Biochemist: The target is an RNA-binding protein from Peptococcus, possibly just one domain of it: MTVLTKKQIKGLRKMAQTTKGTVQVGKSGVTDGTLINLNEALLAHELVKVTVLKNSTDAIGDIAEALADASEAVLVQVIGRQIVLYKQNPDKPFIELADL

The starting design is a 71-residue minibinder: PSREERRERVKRIFRGVNEDIKEYLKQDPNLPLRTLERMLLIVENSGVDDELSRELKEELRRRIARARAQQ

Here is the predicted structure of the unmutated complex.
């Protein structure tokens, strides 16, 4: 698991303002399909924004913890119904942590 | 809620996910290798240590070995 500095997390939060690659959590909550999609998105983009739809019944913090645990990602931010996760691609990193 | 209370709620989420995986494994004996590998990662990282999670890990490992041998 990557340990990020406060500066690195702040940089990732800024980057997340324009980040694409949305994964959704809806009525069914966190499913195996959700987690499979999230892992694919993290490999492709490293920084992923997950939207928890209003019809989801689980608490946002619980969802965020489940997503981070299952994907081995860093929880960068939870704002409203958006969860931002980061996981460095171990083979070909895209985001340069030194540049944050 | 306390950290322990939140952790128990998160474990309930994962128990539901593990039941879904059990059902997929039952429905499709020929799931692709990549899907099986993703499922194993999910079960391993859940932090749930019950009979279902142990059975899923064993079954997933068997299917992964079989799928790799067929490539």
């Amino acid at each position: 698991m990557t340990v990020l500095t406060k500066k690195q997390i702040k940089g990732l939060r800024k980057m997340a303002q324009t980040t694409k690659g949305t994964v959704q959590v809806g009525k069914s909550g966190v499913t195996d399909g959700t987690l499979i999609n999230l892992n694919e998105a993290l490999l492709a983009h490293e920084l992923v924004k997950v939207t928890v739809l209003k019809n989801s019944t689980d608490a946002i913090g619980d969802i965020a913890e489940a997503l981070a645990d299952a994907s081995e990602a860093v929880l960068v931010q939870v704002i409203g119904r958006q969860i931002v996760l980061y996981k460095q691609n171990p083979d070909k990193p895209f985001i340069e942590l030194a540049d944050l | 809620p306390s950290r322990e209370e939140r952790r128990e709620r998160v474990k309930r989420i994962f128990r539901g996910v593990n039941e879904d995986i059990k059902e997929y494994l039952k429905q499709d004996p020929n799931l692709p290798l990549r899907t099986l590998e993703r499922m194993l990662l999910i079960v391993e990282n859940s932090g749930v240590d019950d009979e279902l999670s142990r059975e899923l890990k064993e079954e997933l490992r068997r299917r992964i070995a079989r799928a790799r041998a067929q490539q």

Where does it sit?

Structural biologist: On a largely helical, acidic face. The binder's first helix lays V10, I13, F14 and V17 over a patch that includes target V30, L35, A66 and A70. Binder R6, R7 and R9 form salt bridges with the target's D62, E65 and D69 cluster, while the second helix reaches target I36, E40 and E72. Every structure here is computed, and every gain, loss or tie is a computational estimate rather than a measurement.

Biochemist: How would you categorise the binder mutation L60A: affinity-enhancing, reducing or neutral?

Structural biologist: Affinity-enhancing, as predicted. Position 60 lies in the third helix, and neither leucine nor alanine keeps steady contact with the target, so the contacts don't explain the gain. This variant becomes the template, the design that further mutations build on.

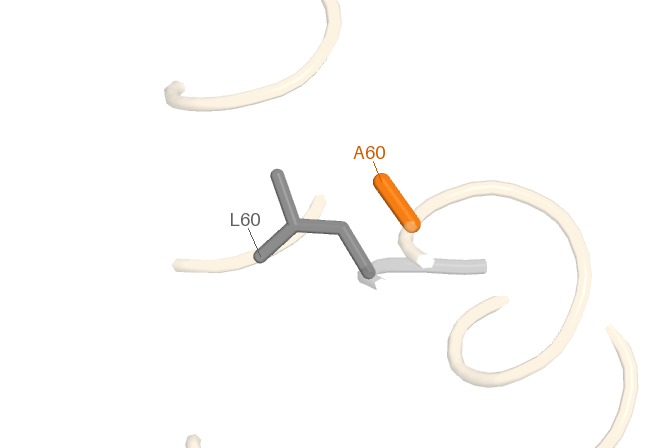
L60A, with no target residue near enough to draw; close-ups show old side chains in gray, new ones in orange and target residues in blue. Dashes in these pictures mark polar contacts in a single prediction; the text goes by what most predictions agree on, which may be fewer bonds.

Biochemist: Do Y24R and R34Q together make the association less stable?

Structural biologist: No, it is predicted to become more stable. In the first helix, Y24 only grazes target D32, whereas R24 forms a salt bridge with it. In the second, R34 gives up a salt bridge with target E40, and Q34 just brushes target L43. The new charge pair plausibly outweighs the lost one, though neither mutation can be credited alone. Both enter the template.

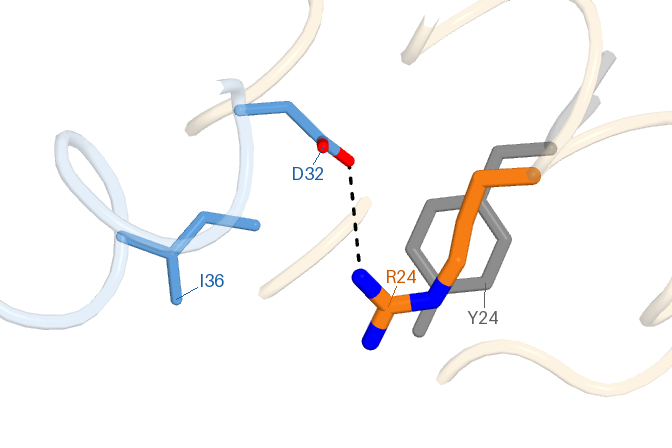
Y24R beside target D32 and I36.

Biochemist: How does F14W alter the interaction?

Structural biologist: The modelled interaction is greatly diminished. F14, in the first helix, rests against target A66, D69 and A70, and with tryptophan no reliable complex emerges. Alanines offer a shallow, nonpolar surface that suits a phenyl ring, and I infer that the larger indole doesn't fit between the helices. F14 stays.

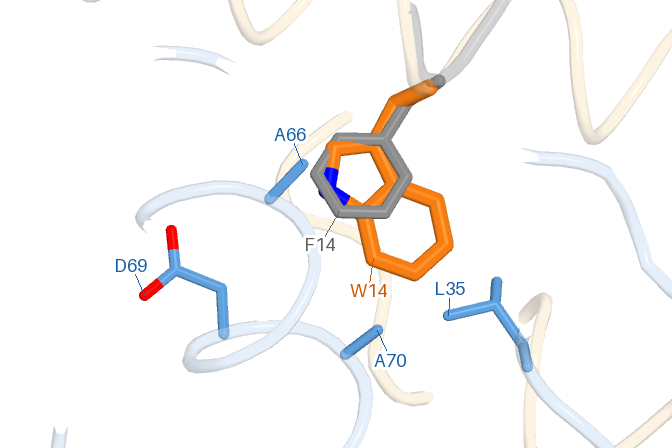
F14W with target L35, A66, D69 and A70.

Biochemist: Briefly, what is the expected effect of E19P with R38I?

Structural biologist: They are expected to diminish binding. E19 has no lasting target contact, and P19 barely reaches target D32. In the second helix, R38 lies against target N39, while I38 touches N39, E40 and L43. The binder also shifts: R6 and R7 lose their salt bridges to target E65, and R7 loses its bridge to D69, although R9 gains one to E65. Proline lacks the backbone NH a helix needs, so it may distort the first helix, but this variant cannot separate the mutations. The template is unchanged.

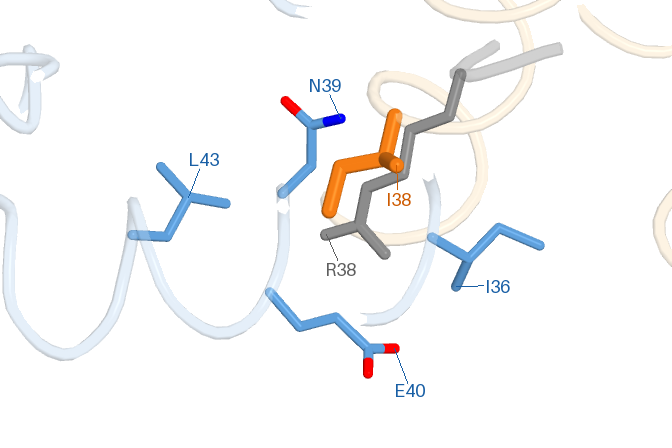
R38I among target I36, N39, E40 and L43.

Biochemist: After F14I, does binding go down?

Structural biologist: Yes, predicted binding goes down. Isoleucine still touches target A66 but loses D69 and A70. Elsewhere, binder D20 stops packing against target D32, and binder R38 against target N39. A shorter, branched side chain apparently cannot cover the surface the ring does, so being hydrophobic isn't enough. The template keeps F14.

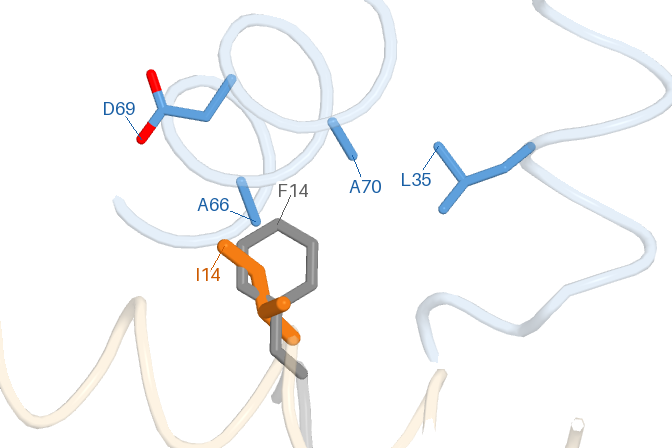
F14I facing target L35, A66, D69 and A70.

Biochemist: Which category does V10H fall into?

Structural biologist: Strongly affinity-reducing, by prediction. V10, in the first helix, nestles against target D62, E65 and A66, while histidine holds no steady contact. The salt bridges from R6 to target E65 and from R7 to E65 and D69 disappear. New ones, from binder R9 to target D69 and binder R12 to target D62, evidently don't compensate. A bulkier, polar ring probably cannot occupy valine's snug space, and V10 is retained.

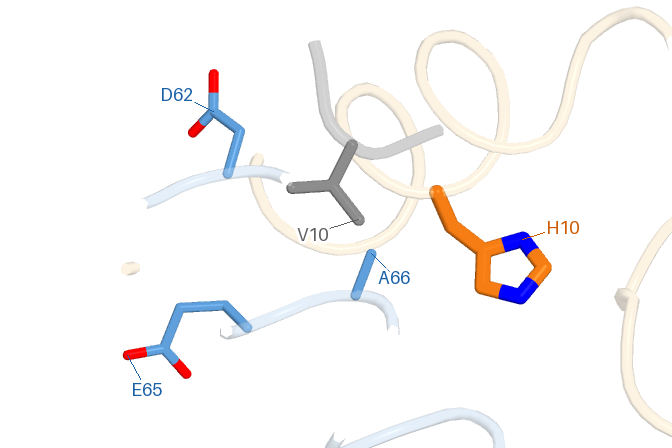
V10H with target D62, E65 and A66.

Biochemist: Is the association less stable with F14Y and I21Y?

Structural biologist: Yes, far less stable in the prediction. In the template, F14 covers target A66, D69 and A70, and I21, further along the same helix, touches target D32. The variant has no convincing placement on the target. Tyrosine might bury a hydroxyl without a partner at 14, or crowd the interface at 21; either could be responsible. Neither is kept.

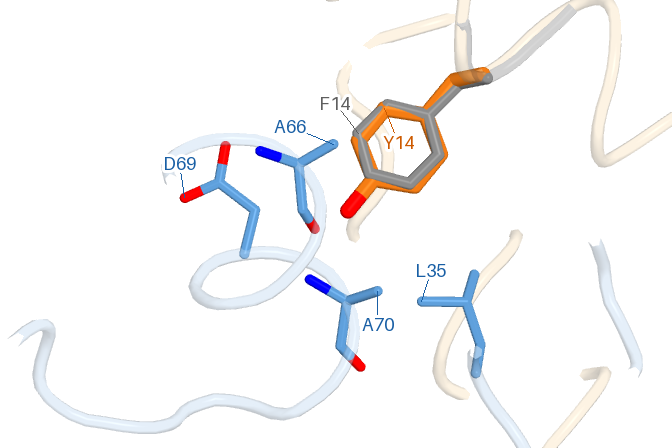
F14Y laid onto the template's pose, near target L35, A66, D69 and A70.

Biochemist: What does L41G do to the interaction?

Structural biologist: It leaves the predicted interaction essentially unaltered. L41, in the second helix, leans on target E72, and glycine loses that contact. A leucine against a charged loop residue presumably contributes little. With nothing gained, the template keeps L41.

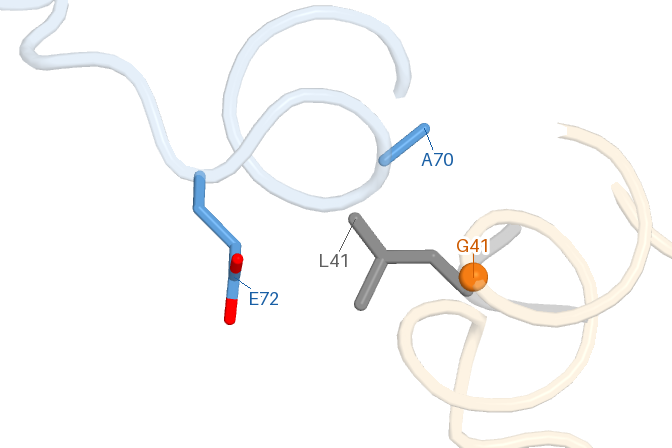
L41G near target A70 and E72.

Biochemist: What should I expect from R9E with N45P?

Structural biologist: They are expected to diminish binding sharply. R9, in the first helix, packs against target D62 and forms a salt bridge with it. N45, in the second, hydrogen-bonds to the backbone of target D69 and touches E72. With both replaced, no dependable binding mode is found. Glutamate would face a like charge, and proline would remove the hydrogen bond and could disturb the helix, but their shares are unknown. Both are dropped.

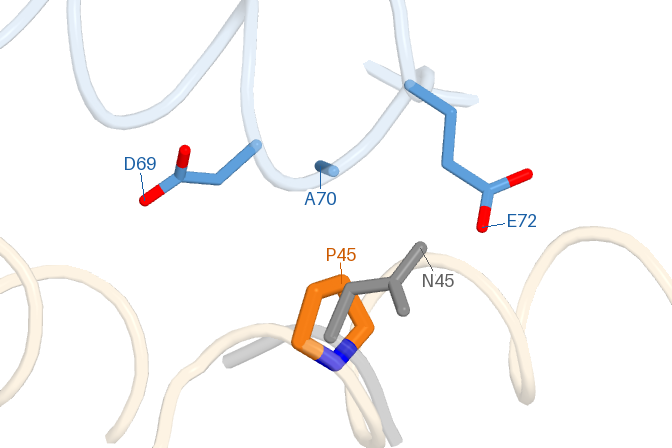
N45P superimposed on the template's pose, with target D69, A70 and E72.

Biochemist: Does binding fall after I13R and V17H?

Structural biologist: Yes, it is predicted to fall steeply. Both sit in the middle of the first helix's contact face: I13 against target V30, D58 and D62, and V17 against V30, T31, D32 and L35. The variant yields no trustworthy complex. Despite the acids nearby, burying larger, polar groups against target V30 and L35 is probably costly, though I can't apportion the loss. The template stands.

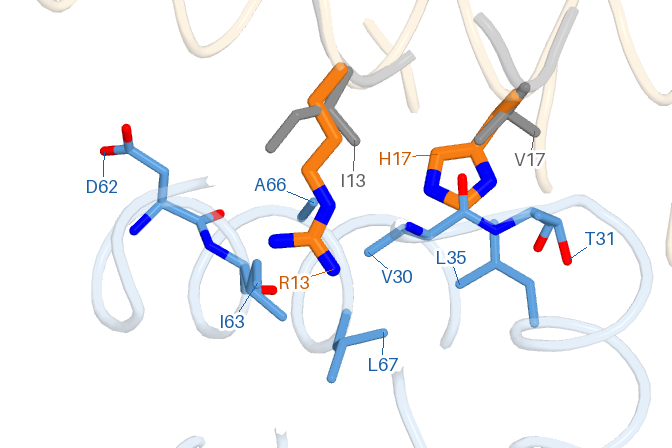
I13R and V17H laid onto the template's pose, with target residues including V30, T31, L35, D62 and A66.

Biochemist: And R9H: enhancing, reducing or neutral?

Structural biologist: Computed to be strongly affinity-reducing. Histidine still packs against target D62, but a hydrogen bond replaces the salt bridge. Binder N45 gains a hydrogen bond to target E72, and binder R38 loses touch with target N39. Histidine is shorter and mostly uncharged at neutral pH, which suggests that arginine's charge and reach matter here. R9 stays.

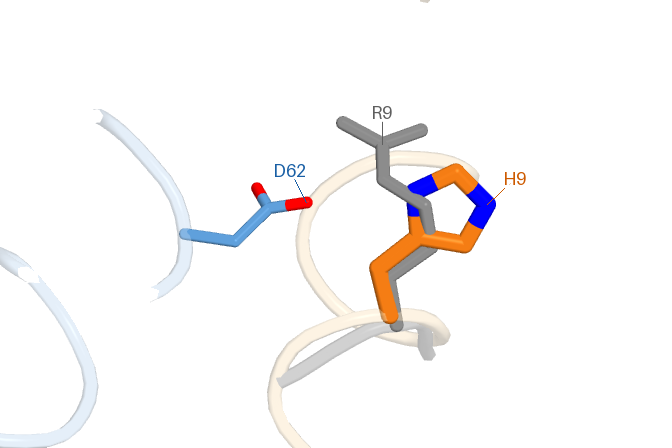
R9H next to target D62.

Biochemist: Does V17E destabilise the association?

Structural biologist: Yes, severely, according to the prediction. Valine fits against target V30, T31, D32 and L35, while the glutamate variant cannot be placed with confidence. Its carboxylate would likely be stripped of water beside nonpolar side chains and repelled by target D32. This single mutation suggests that V17 needs to stay compact and nonpolar, and it remains in the template.

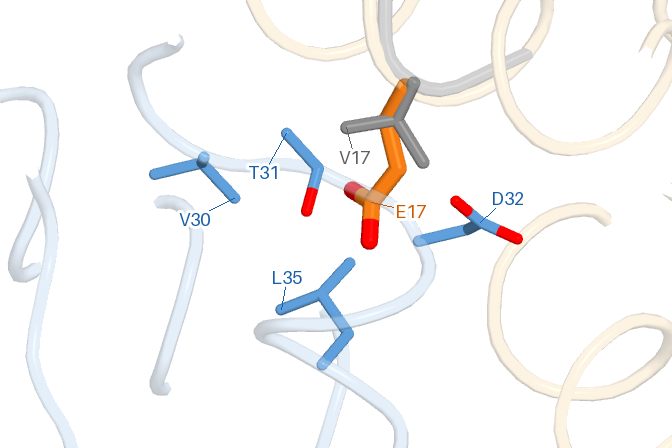
V17E overlaid on the template's pose, among target V30, T31, D32 and L35.

Biochemist: How does the interaction change with R9Y?

Structural biologist: It is greatly diminished in the model. Tyrosine packs against target D62 but cannot form arginine's salt bridge, and binder R6 also loses its bridge to target E65. Contact alone seems a poor substitute for positive charge beside this acidic cluster. The mutation is not kept.

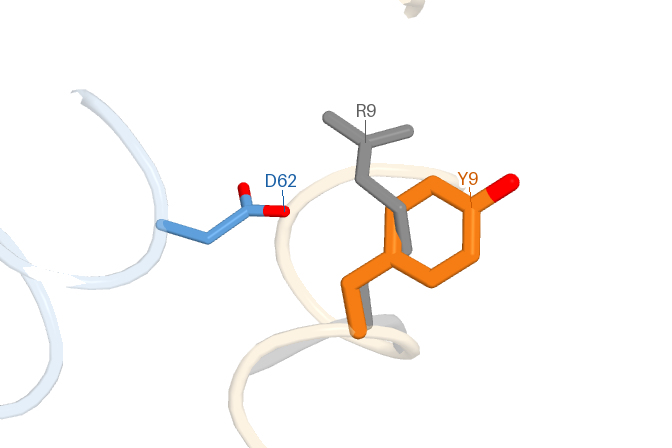
R9Y beside target D62.

Biochemist: In short, what is R9Q expected to do?

Structural biologist: Diminish predicted binding, by a large margin. Where R9 pairs with target D62, the glutamine variant gives no credible bound arrangement at all. Glutamine is flexible and can donate hydrogen bonds, but it is neutral. Every replacement at 9 so far removes the positive charge, the likeliest common cause of their losses. The template keeps arginine.

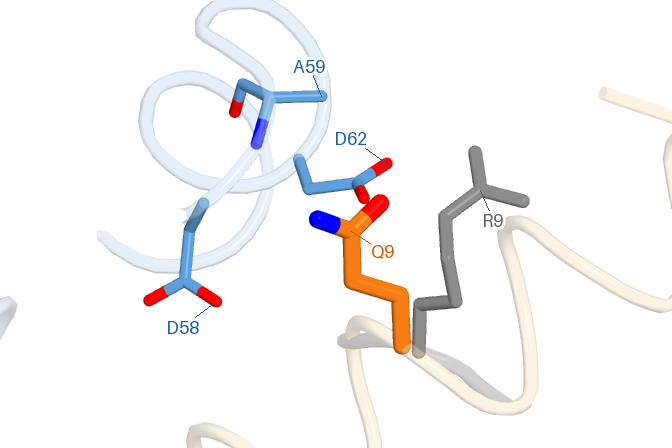
R9Q laid onto the template's pose, near target D58, A59 and D62.

Biochemist: With R38I on its own, does binding go down?

Structural biologist: No, it is predicted to go up instead. R38 packs against target N39 with no salt bridge in this template, while isoleucine keeps that contact and adds target I36. Binder R24 now also touches target I36, L41 reaches target S71, and N45 hydrogen-bonds to target E72. A compact hydrophobe against I36 probably helps the second helix settle. This also points to E19P as the liability in the earlier pairing. R38I joins the template.

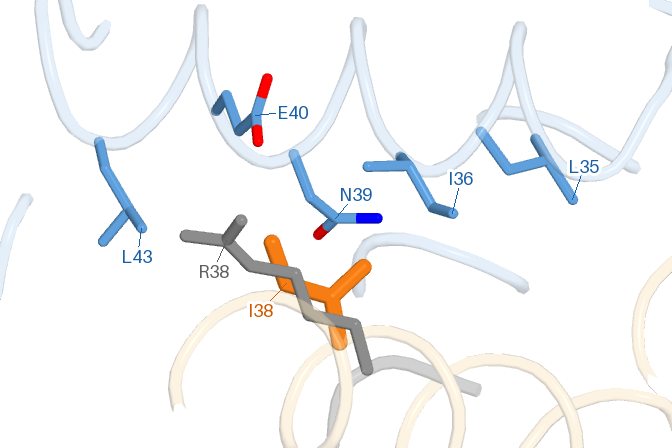
R38I with target L35, I36, N39, E40 and L43.

Biochemist: How would you categorise D20E with Q34R?

Structural biologist: Affinity-neutral, as far as the prediction can tell. D20, in the first helix, touches target D32 despite their like charges. Glutamate adds contact with target T31 and a hydrogen bond to the D32 backbone, but the repulsion remains. R34, like Q34, packs against target L43, and its original salt bridge to target E40 doesn't return. The extra contacts bring no evident net gain, so the template is unchanged.

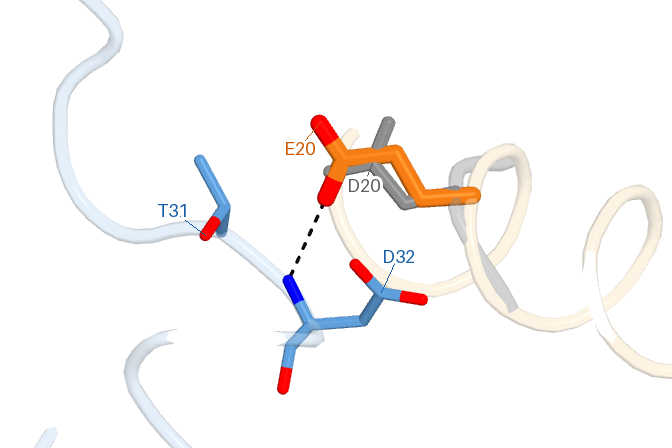
D20E beside target T31 and D32.

Biochemist: Which design comes out best overall?

Structural biologist: The one carrying L60A, Y24R, R34Q and R38I. Its predicted binding is far better than the starting design's, and its interface is modelled with confidence: PSREERRERVKRIFRGVNEDIKERLKQDPNLPLQTLEIMLLIVENSGVDDELSRELKEEARRRIARARAQQ

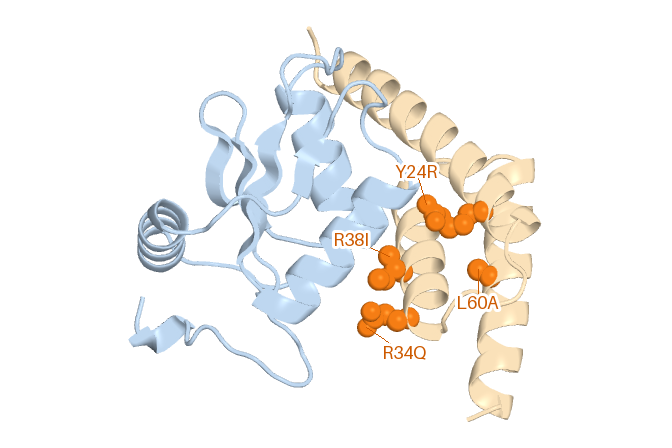
The final complex, with the target pale blue, the binder pale orange and side chains that differ from the start as orange spheres.

Biochemist: So what does this target want from a binder?

Structural biologist: The predictions favor a closely fitted, nonpolar stripe on the first helix: small valines at 10 and 17, isoleucine at 13, and phenylalanine at 14, together covering target V30, L35, A66 and A70. Around it they favor positive charge, especially R9 against target D62, with R6 and R7 bridging the same acidic cluster and probably R24 against target D32. On the second helix they favor isoleucine at 38, against target I36 and N39. Alanine at 60 helps for reasons the contacts don't reveal, while positions 20, 34 and 41 appear more tolerant.

They disfavor neutral or acidic replacements for R9, bulky or charged groups in the nonpolar stripe, a side chain at 14 either larger or smaller than phenylalanine, and probably proline within the contacting helices.